# Antibody substitutions at the surface of a polyhydroxyalkanoic acid system protein

The target is a polyhydroxyalkanoic acid system protein from Gammaproteobacteria.

Target sequence: MSQISVERSHSLGLETARAKVGALAEKLTRDYGVECRWEGDTLQFSRTGVDGRIEVGEDKVRVDATLGFFFSALSSQIEHEIEKKLDKALQA

Starting antibody Fv, numbered sequentially along each chain: VH: EVQLQESGPSLVKPSQTLSLTCSVTGVSITRGWRNWIRKFPGNKFEYMGYISRIGSTYYNPSLKSRISFTRDTSKNQFYLKLNSVTTEDTATYYCAIIEDGIWGAGTTVTVSS VL: DVVMTQSPVSLPVSLGDQASISCRSSQSLVFFFGMILLHWFLQKPGQSPKLLIYKASNRFSGVPDRFSGSGSGTDFTFKISRVEAEDLGVYFCFQDKKTPYTFGGGTKLEIK

Modelled complex:
Amino acid sequence: MSQISVERSHSLGLETARAKVGALAEKLTRDYGVECRWEGDTLQFSRTGVDGRIEVGEDKVRVDATLGFFFSALSSQIEHEIEKKLDKALQA
Amino acid sequence: EVQLQESGPSLVKPSQTLSLTCSVTGVSITRGWRNWIRKFPGNKFEYMGYISRIGSTYYNPSLKSRISFTRDTSKNQFYLKLNSVTTEDTATYYCAIIEDGIWGAGTTVTVSS
Amino acid sequence: DVVMTQSPVSLPVSLGDQASISCRSSQSLVFFFGMILLHWFLQKPGQSPKLLIYKASNRFSGVPDRFSGSGSGTDFTFKISRVEAEDLGVYFCFQDKKTPYTFGGGTKLEIK
């Protein structure tokens, strides 16, 4: 299994960052069949072969994901895509 | 060696709840995604859903609110409950780690009066 | 739901023949970065299903090189270059791109 960790700073504040991550979660569900659930300010996400969490803080967001066998060869590509989507979602 | 084994009743009456256990040896159930799949007479498979590494669940909408998955990490087991069964739920039930190509032997459940 | 259509339903062969099985999906199975979420399994009588080919064309560990898969988008082919007796059983295609995940109807490989 492969692990991905991505962290980004932001100046949005907790409520706005949480709303942006929530909008991202709806896209993940629609486009990729990823199930999402909030636990406090941490979004849990899963599908077969991929799971993890997005921790939302006042001034940073952290994504940790685990990839199963079918996805492991693409871990760096998936990490770069996560970075791109976070950068876009966290634009002030 | 990783092994999955399904267990539970072979005969269930209509309207009752079907309860199945998947016992896992050789790997912790917190490592990997655990799936339930059933095979109807006539070689038709239906994906029922999963419980993830972190305990999140997905259920096939065709089963709606009739189905639930749980697990007991101390026993290294995960469970399926299917409420309000009918004869159309007669099938062989499998637990699986699909990505690792590991399936249980299957347990055949007949729903009849 | 993604409908998986598999043909033929039954494929009688002689040992040493080539076998070819088709699977078609109602939607593209191309995922992130060109990954194709289409897989092939074999179920022998009285046995658990066994993964043979994953992501359309990759042989799973321990699978002989006489087994191969190919295809793009919605049209997929599974081939056995020289059928051996241990290859008999029912072959299924399976997609895990979009929930609910779905299987083809199966192809029974059997001796003439």

All structures and binding effects described here are computed predictions, not experimental measurements.

## The heavy-chain loops and the target's S46 to F70 surface

As a variant of the starting design, heavy-chain S52->N/E99->S with light-chain F31->M is predicted to be a weaker binder. Heavy-chain N52 gains a hydrogen bond to target S46, but neighbouring Y50 loses part of its hold on S46 and R47. Heavy-chain S99 still bonds to the target's F69 and F70 backbone, without glutamate's close packing there. Light-chain M31 leaves target Y32 and F71 for R47. Any of these changes could be responsible.

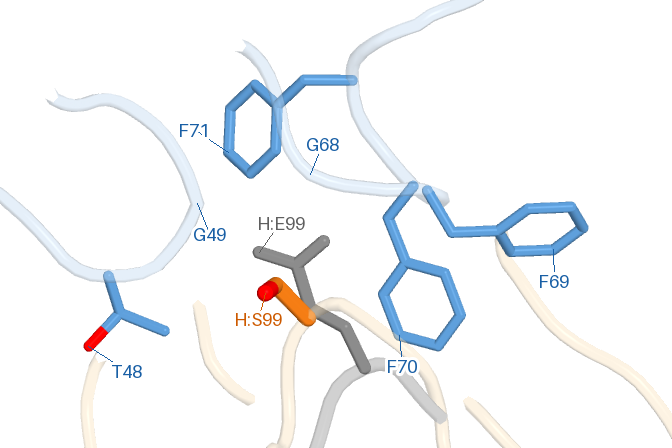
Heavy-chain E99->S is shown near target G68, F69 and F70, with the old side chain gray, the new one orange and target residues blue. Only one of the repeated predictions is pictured each time, with dashes for its possible hydrogen bonds; the text follows the consensus of the predictions, so the two can differ.

Heavy-chain R31->V/E99->I weakens predicted binding relative to the starting design. Position 31 gives up only a glancing contact with target M1. I99 lies against target G68 and F70, but glutamate's hydrogen bonds to the F69 and F70 backbone disappear, and heavy-chain Y50 releases target S46. A nonpolar side chain may be a poor neighbour for this exposed backbone.

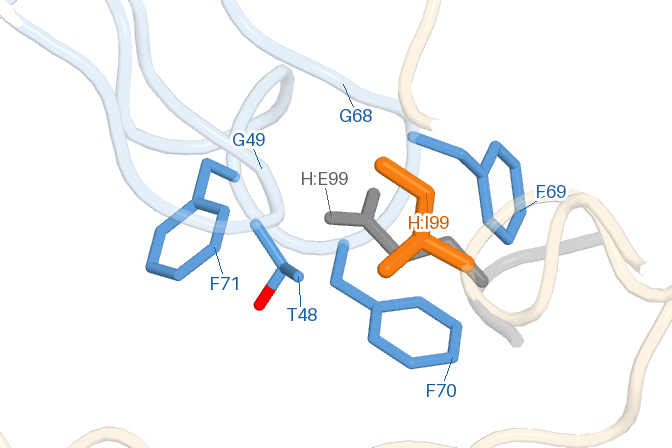
Heavy-chain E99->I is shown beside target G68, F69 and F70.

For heavy-chain Y50->S/Y58->N, the predicted verdict is worsened binding. Y50 rests against target S46 and R47 and hydrogen-bonds to both, while Y58 covers target E35. The smaller replacements make almost no contact, suggesting that this surface needs the reach of at least one of the rings.

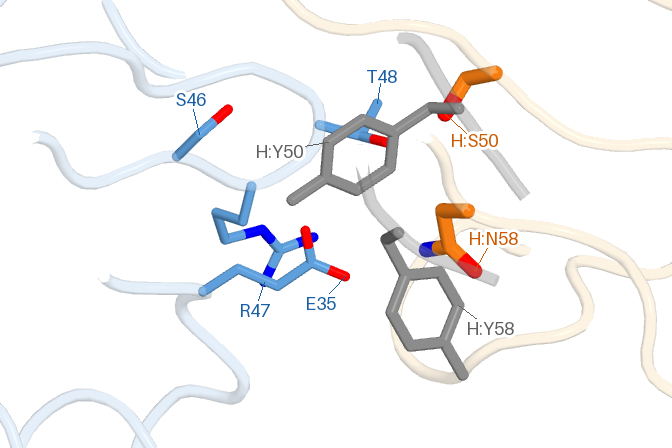
Heavy-chain Y50->S/Y58->N is shown with target E35, S46, R47 and T48.

With heavy-chain R53->P/I54->R and light-chain K97->Y in place, the binder is predicted to outbind the starting design. P53 stays against target D51 but surrenders a salt bridge to it and a hydrogen bond to T66. R54 lies along target D51, G52 and R53, which isoleucine scarcely engages, and bonds to D51 through its backbone. Heavy-chain S52 also gains a bond to D51, while light-chain Y97 retains the backbone bond to target R47.

A closer fit around D51 plausibly outweighs both the lost salt bridge and the like charge of target R53. All three substitutions are carried forward.

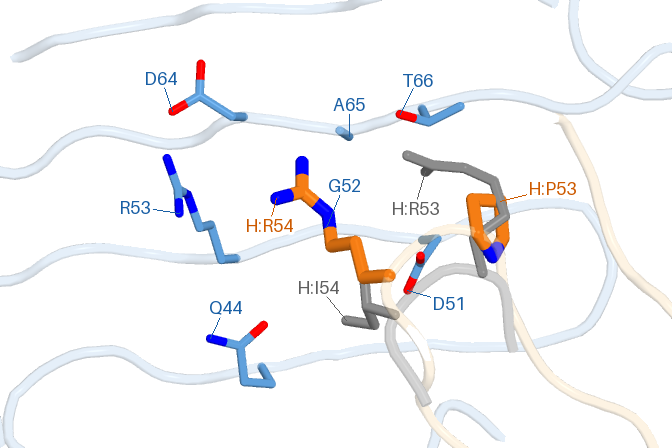
Heavy-chain R53->P/I54->R is shown with target D51, G52, R53 and T66.

## The D51 strand and the target's helical face

For the variant with heavy-chain R54->D and light-chain F33->N, we would expect far weaker binding than for the best design so far. Aspartate loses arginine's packing and brings a negative charge near target D51. Light-chain F33 spans target L74, Q77, I78 and E81, whereas asparagine only grazes Q77. Charge repulsion and lost hydrophobic contact may both contribute.

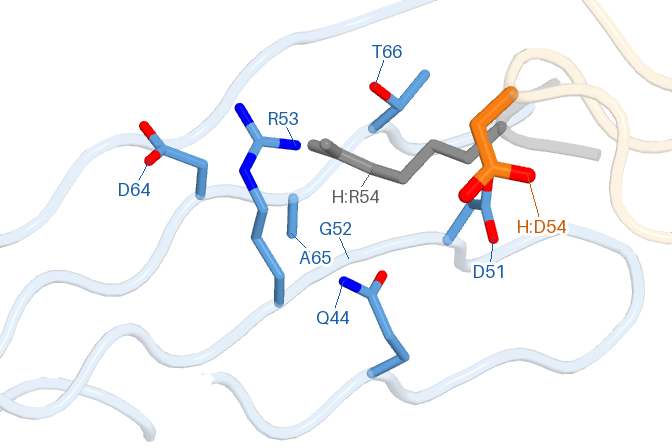
Heavy-chain R54->D is shown near target D51, G52 and R53.

Heavy-chain S52->T with light-chain F32->P is predicted to give a stronger binder than the best design so far. T52 preserves serine's interactions with target D51, and P32 keeps target Y32 while losing I78. Elsewhere, heavy-chain W33 picks up target T66 and light-chain D96 bonds to T48. These more constrained residues may settle their loops favorably, though the local contacts do not explain the gain. Both are kept.

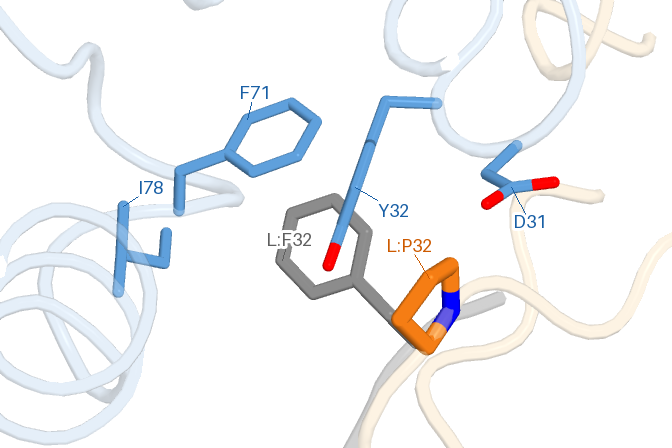
Light-chain F32->P is shown with target D31, Y32, F71 and I78.

Light-chain Y54->W/Y97->W leaves predicted binding about unchanged. W54 meets target F69 and F70 just as tyrosine does. W97 keeps the backbone bond to target R47 and adds contact with Y32 and G33, but light-chain K55 loses its packing against F70. The larger rings bring no net benefit and are not retained.

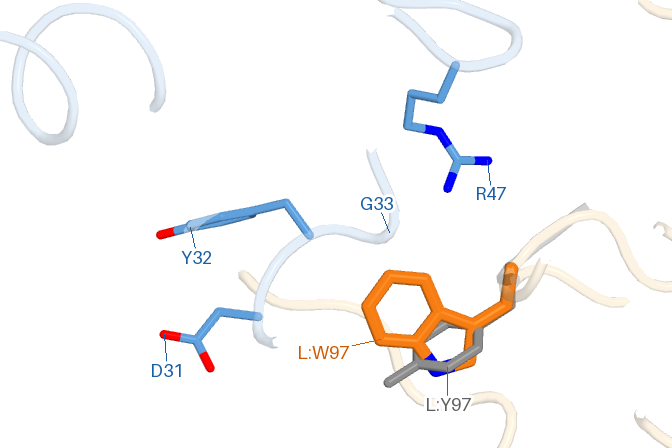
Light-chain Y97->W is shown with target Y32, G33 and R47.

## The F69 to F71 patch and the neighbouring strands

For heavy-chain E99->N with light-chain F60->G, the modelled verdict is steady binding, and the best design so far stands. N99 touches target F70 without glutamate's hydrogen bonds to the backbone, and G60 gives up a marginal contact with F69. Those hydrogen bonds therefore seem dispensable, at least when a polar residue remains at position 99.

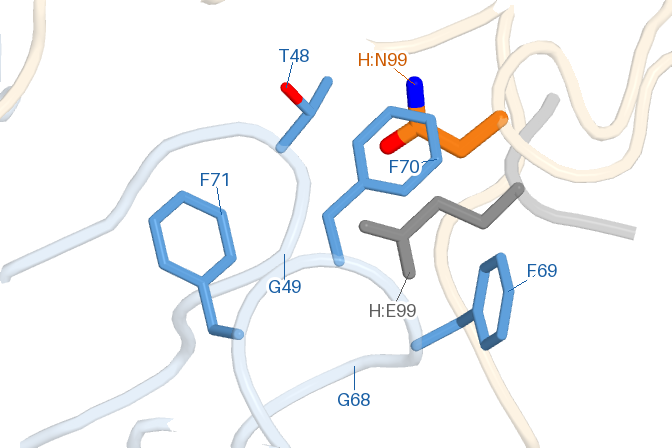
Heavy-chain E99->N is shown beside target G68, F69 and F70.

With heavy-chain Y50->Q and light-chain D96->E, the binder is predicted to underperform the best design so far. Q50 bonds to target T48 but abandons S46 and R47. E96, although still acidic, loses aspartate's salt bridge to target R47 and hydrogen bond to T48. Side-chain shape and length seem to matter here as well as polarity.

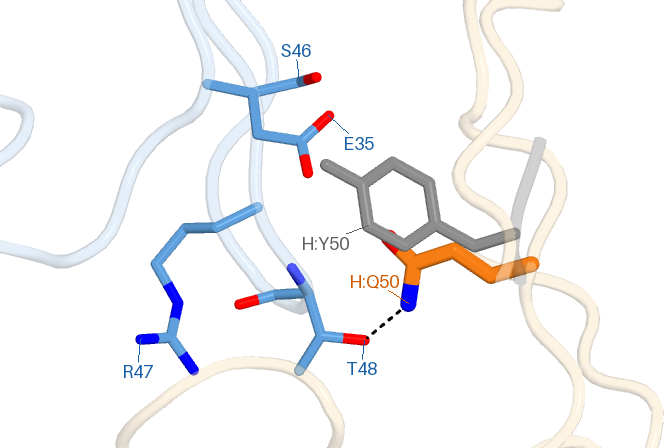
Heavy-chain Y50->Q is shown with target S46, R47 and T48.

For heavy-chain R54->N with light-chain F60->I, we would expect weaker binding than for the best design so far. In that design, R54 forms a salt bridge with target D51 and hydrogen-bonds to Q44 and the G52 backbone. Asparagine bonds only to D51. Since light-chain F60 has little contact to lose, the missing reach and charge of arginine are the likelier cause.

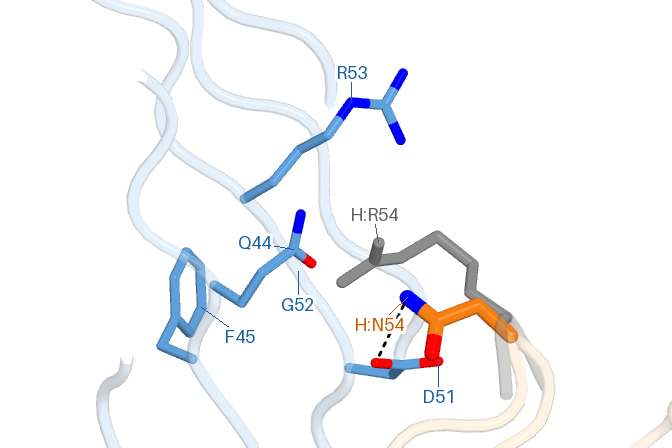
Heavy-chain R54->N is shown with target Q44, D51, G52 and R53.

Heavy-chain W33->I with light-chain Y54->I is predicted to be a weaker binder than the best design so far. W33 bonds to the target's R47 backbone and covers T48 through D51 and T66 through G68, whereas isoleucine reaches only T48. Light-chain I54 still meets target F69 and F70, so the loss of the broad indole ring probably dominates.

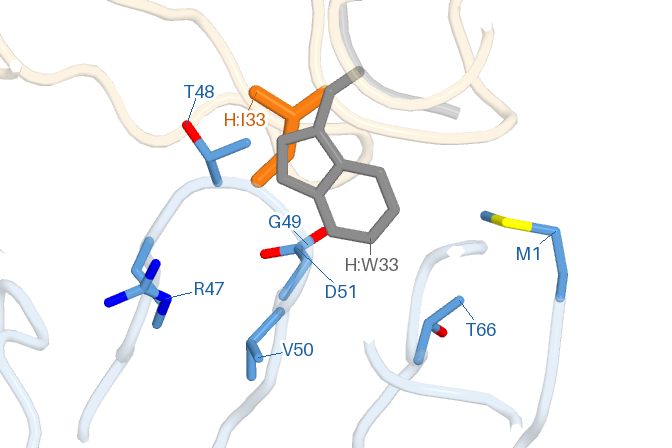
Heavy-chain W33->I is shown with target R47, T48, G49, V50, D51 and T66.

Heavy-chain E99->I with light-chain T99->N greatly weakens predicted binding. I99 retains contact only with target F70, and heavy-chain W33 loses L67. Light-chain N99 preserves the hydrogen bond to target E35. Suspicion again falls on isoleucine, perhaps for its branched, nonpolar shape, but the contacts do not account for so large a drop.

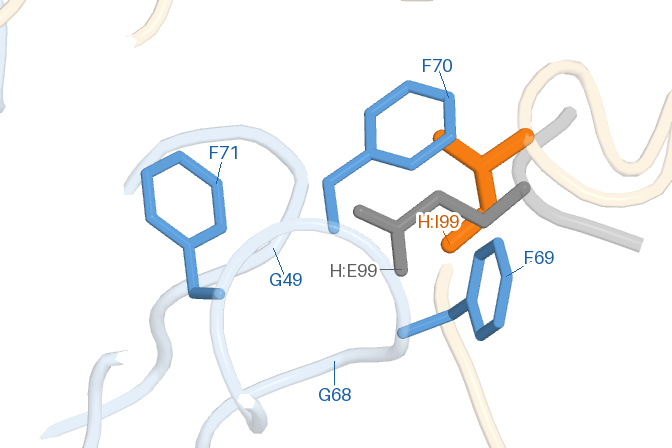
Heavy-chain E99->I is shown near target G68, F69 and F70.

## The light-chain loops and their heavy-chain neighbours

For heavy-chain D100->G with light-chain F31->I, the predicted verdict is improved binding over the best design so far. Neither heavy-chain residue makes a stable target contact. I31 meets target Y32 and F71 as phenylalanine does, and adjacent P32 gains D31. The contacts explain little, so a subtler change in loop shape or charge may be involved. Both substitutions are carried forward.

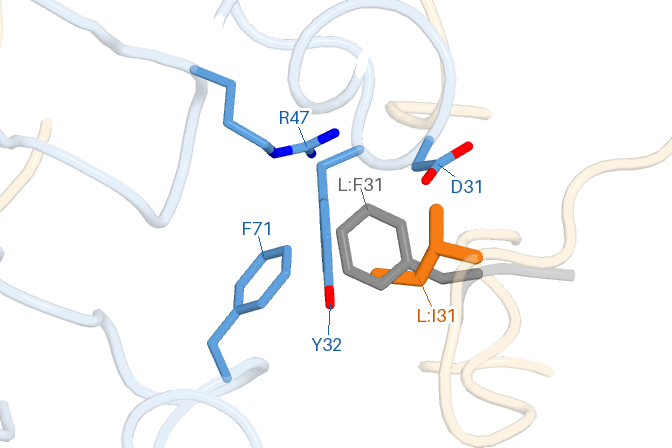
Light-chain F31->I is shown with target D31, Y32 and F71.

With heavy-chain Y50->D and light-chain T99->K, the binder is predicted to fall far below the best design so far. D50 loses the tyrosine's interactions with target S46 and R47 and hardly reaches T48, while heavy-chain W33 loses T66 and L67. Light-chain K99 trades a hydrogen bond to target E35 for contact with R47. As with serine and glutamine, removing the ring at position 50 probably undermines the central interface.

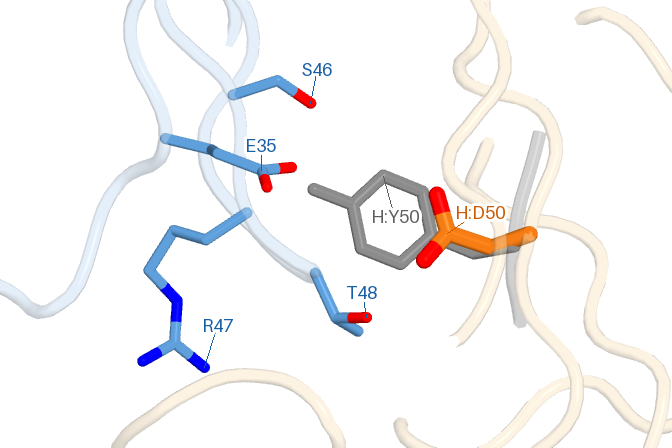
Heavy-chain Y50->D is shown with target S46, R47 and T48.

For heavy-chain R31->Y with light-chain F33->Y/T99->P, we would expect binding on par with the best design so far. Heavy-chain Y31 keeps the contact with target M1. Light-chain Y33 exchanges packing against target I78 and E81 for hydrogen bonds to E81 and the Q77 backbone. P99 rests against target E35 instead of bonding to it. These exchanges may roughly cancel, and none is kept.

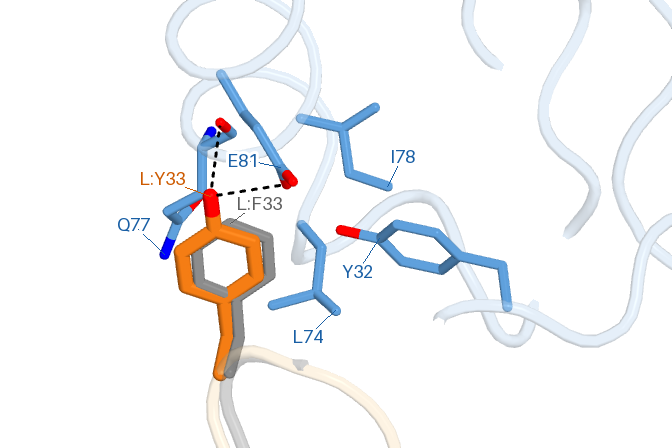
Light-chain F33->Y is shown with target L74, Q77, I78 and E81.

Heavy-chain E99->H with light-chain H39->Y is predicted to bind about as well as the best design so far, and is not adopted. H99 contacts target T48 and F70 without the hydrogen bonds to the backbone, and Y39 maintains contact with F70. Despite some lost light-chain packing against target F69 and F71, another polar residue seems tolerated at position 99.

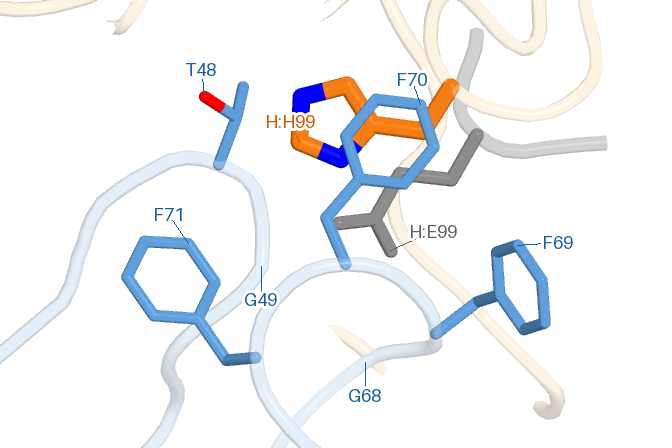
Heavy-chain E99->H is shown with target T48, G68, F69 and F70.

## What the target asks of a binder

The best design overall carries heavy-chain S52->T/R53->P/I54->R/D100->G and light-chain F31->I/F32->P/K97->Y. It is predicted to bind far better than the starting design, with a confidently modelled interface.

Final sequence: VH: EVQLQESGPSLVKPSQTLSLTCSVTGVSITRGWRNWIRKFPGNKFEYMGYITPRGSTYYNPSLKSRISFTRDTSKNQFYLKLNSVTTEDTATYYCAIIEGGIWGAGTTVTVSS VL: DVVMTQSPVSLPVSLGDQASISCRSSQSLVIPFGMILLHWFLQKPGQSPKLLIYKASNRFSGVPDRFSGSGSGTDFTFKISRVEAEDLGVYFCFQDYKTPYTFGGGTKLEIK

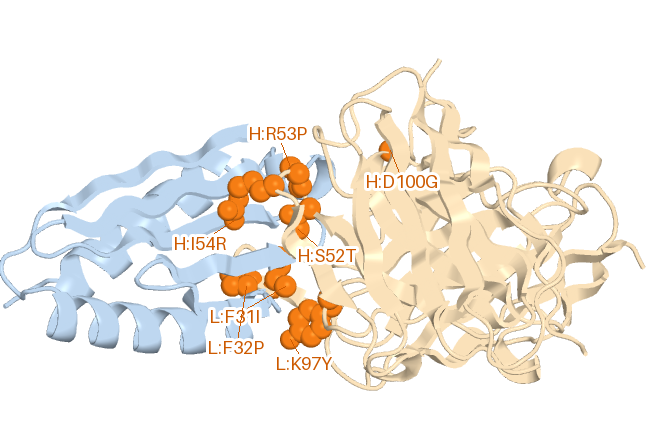
The final complex is shown with the target pale blue, the binder pale orange and side chains that differ from the start as orange spheres.

Because every trial combines substitutions, preferences at single positions are inferences. The predictions favor large aromatics at heavy-chain W33 and Y50, covering the target from S46 to D51. They also favor heavy-chain T52 and P53 against target D51, followed by the long, positive R54. On the light chain, they favor an aromatic at position 33 against target L74 and Q77, compact I31 and P32 beside Y32, and the short acid D96 at R47.

Around target F69 and F70, the predictions allow more variety, including glutamate, asparagine or histidine at heavy-chain 99, though larger light-chain rings bring no evident gain. They disfavor isoleucine at heavy-chain 99, smaller non-aromatic residues at heavy-chain 33 and 50 or light-chain 33, and a short or acidic side chain at heavy-chain 54.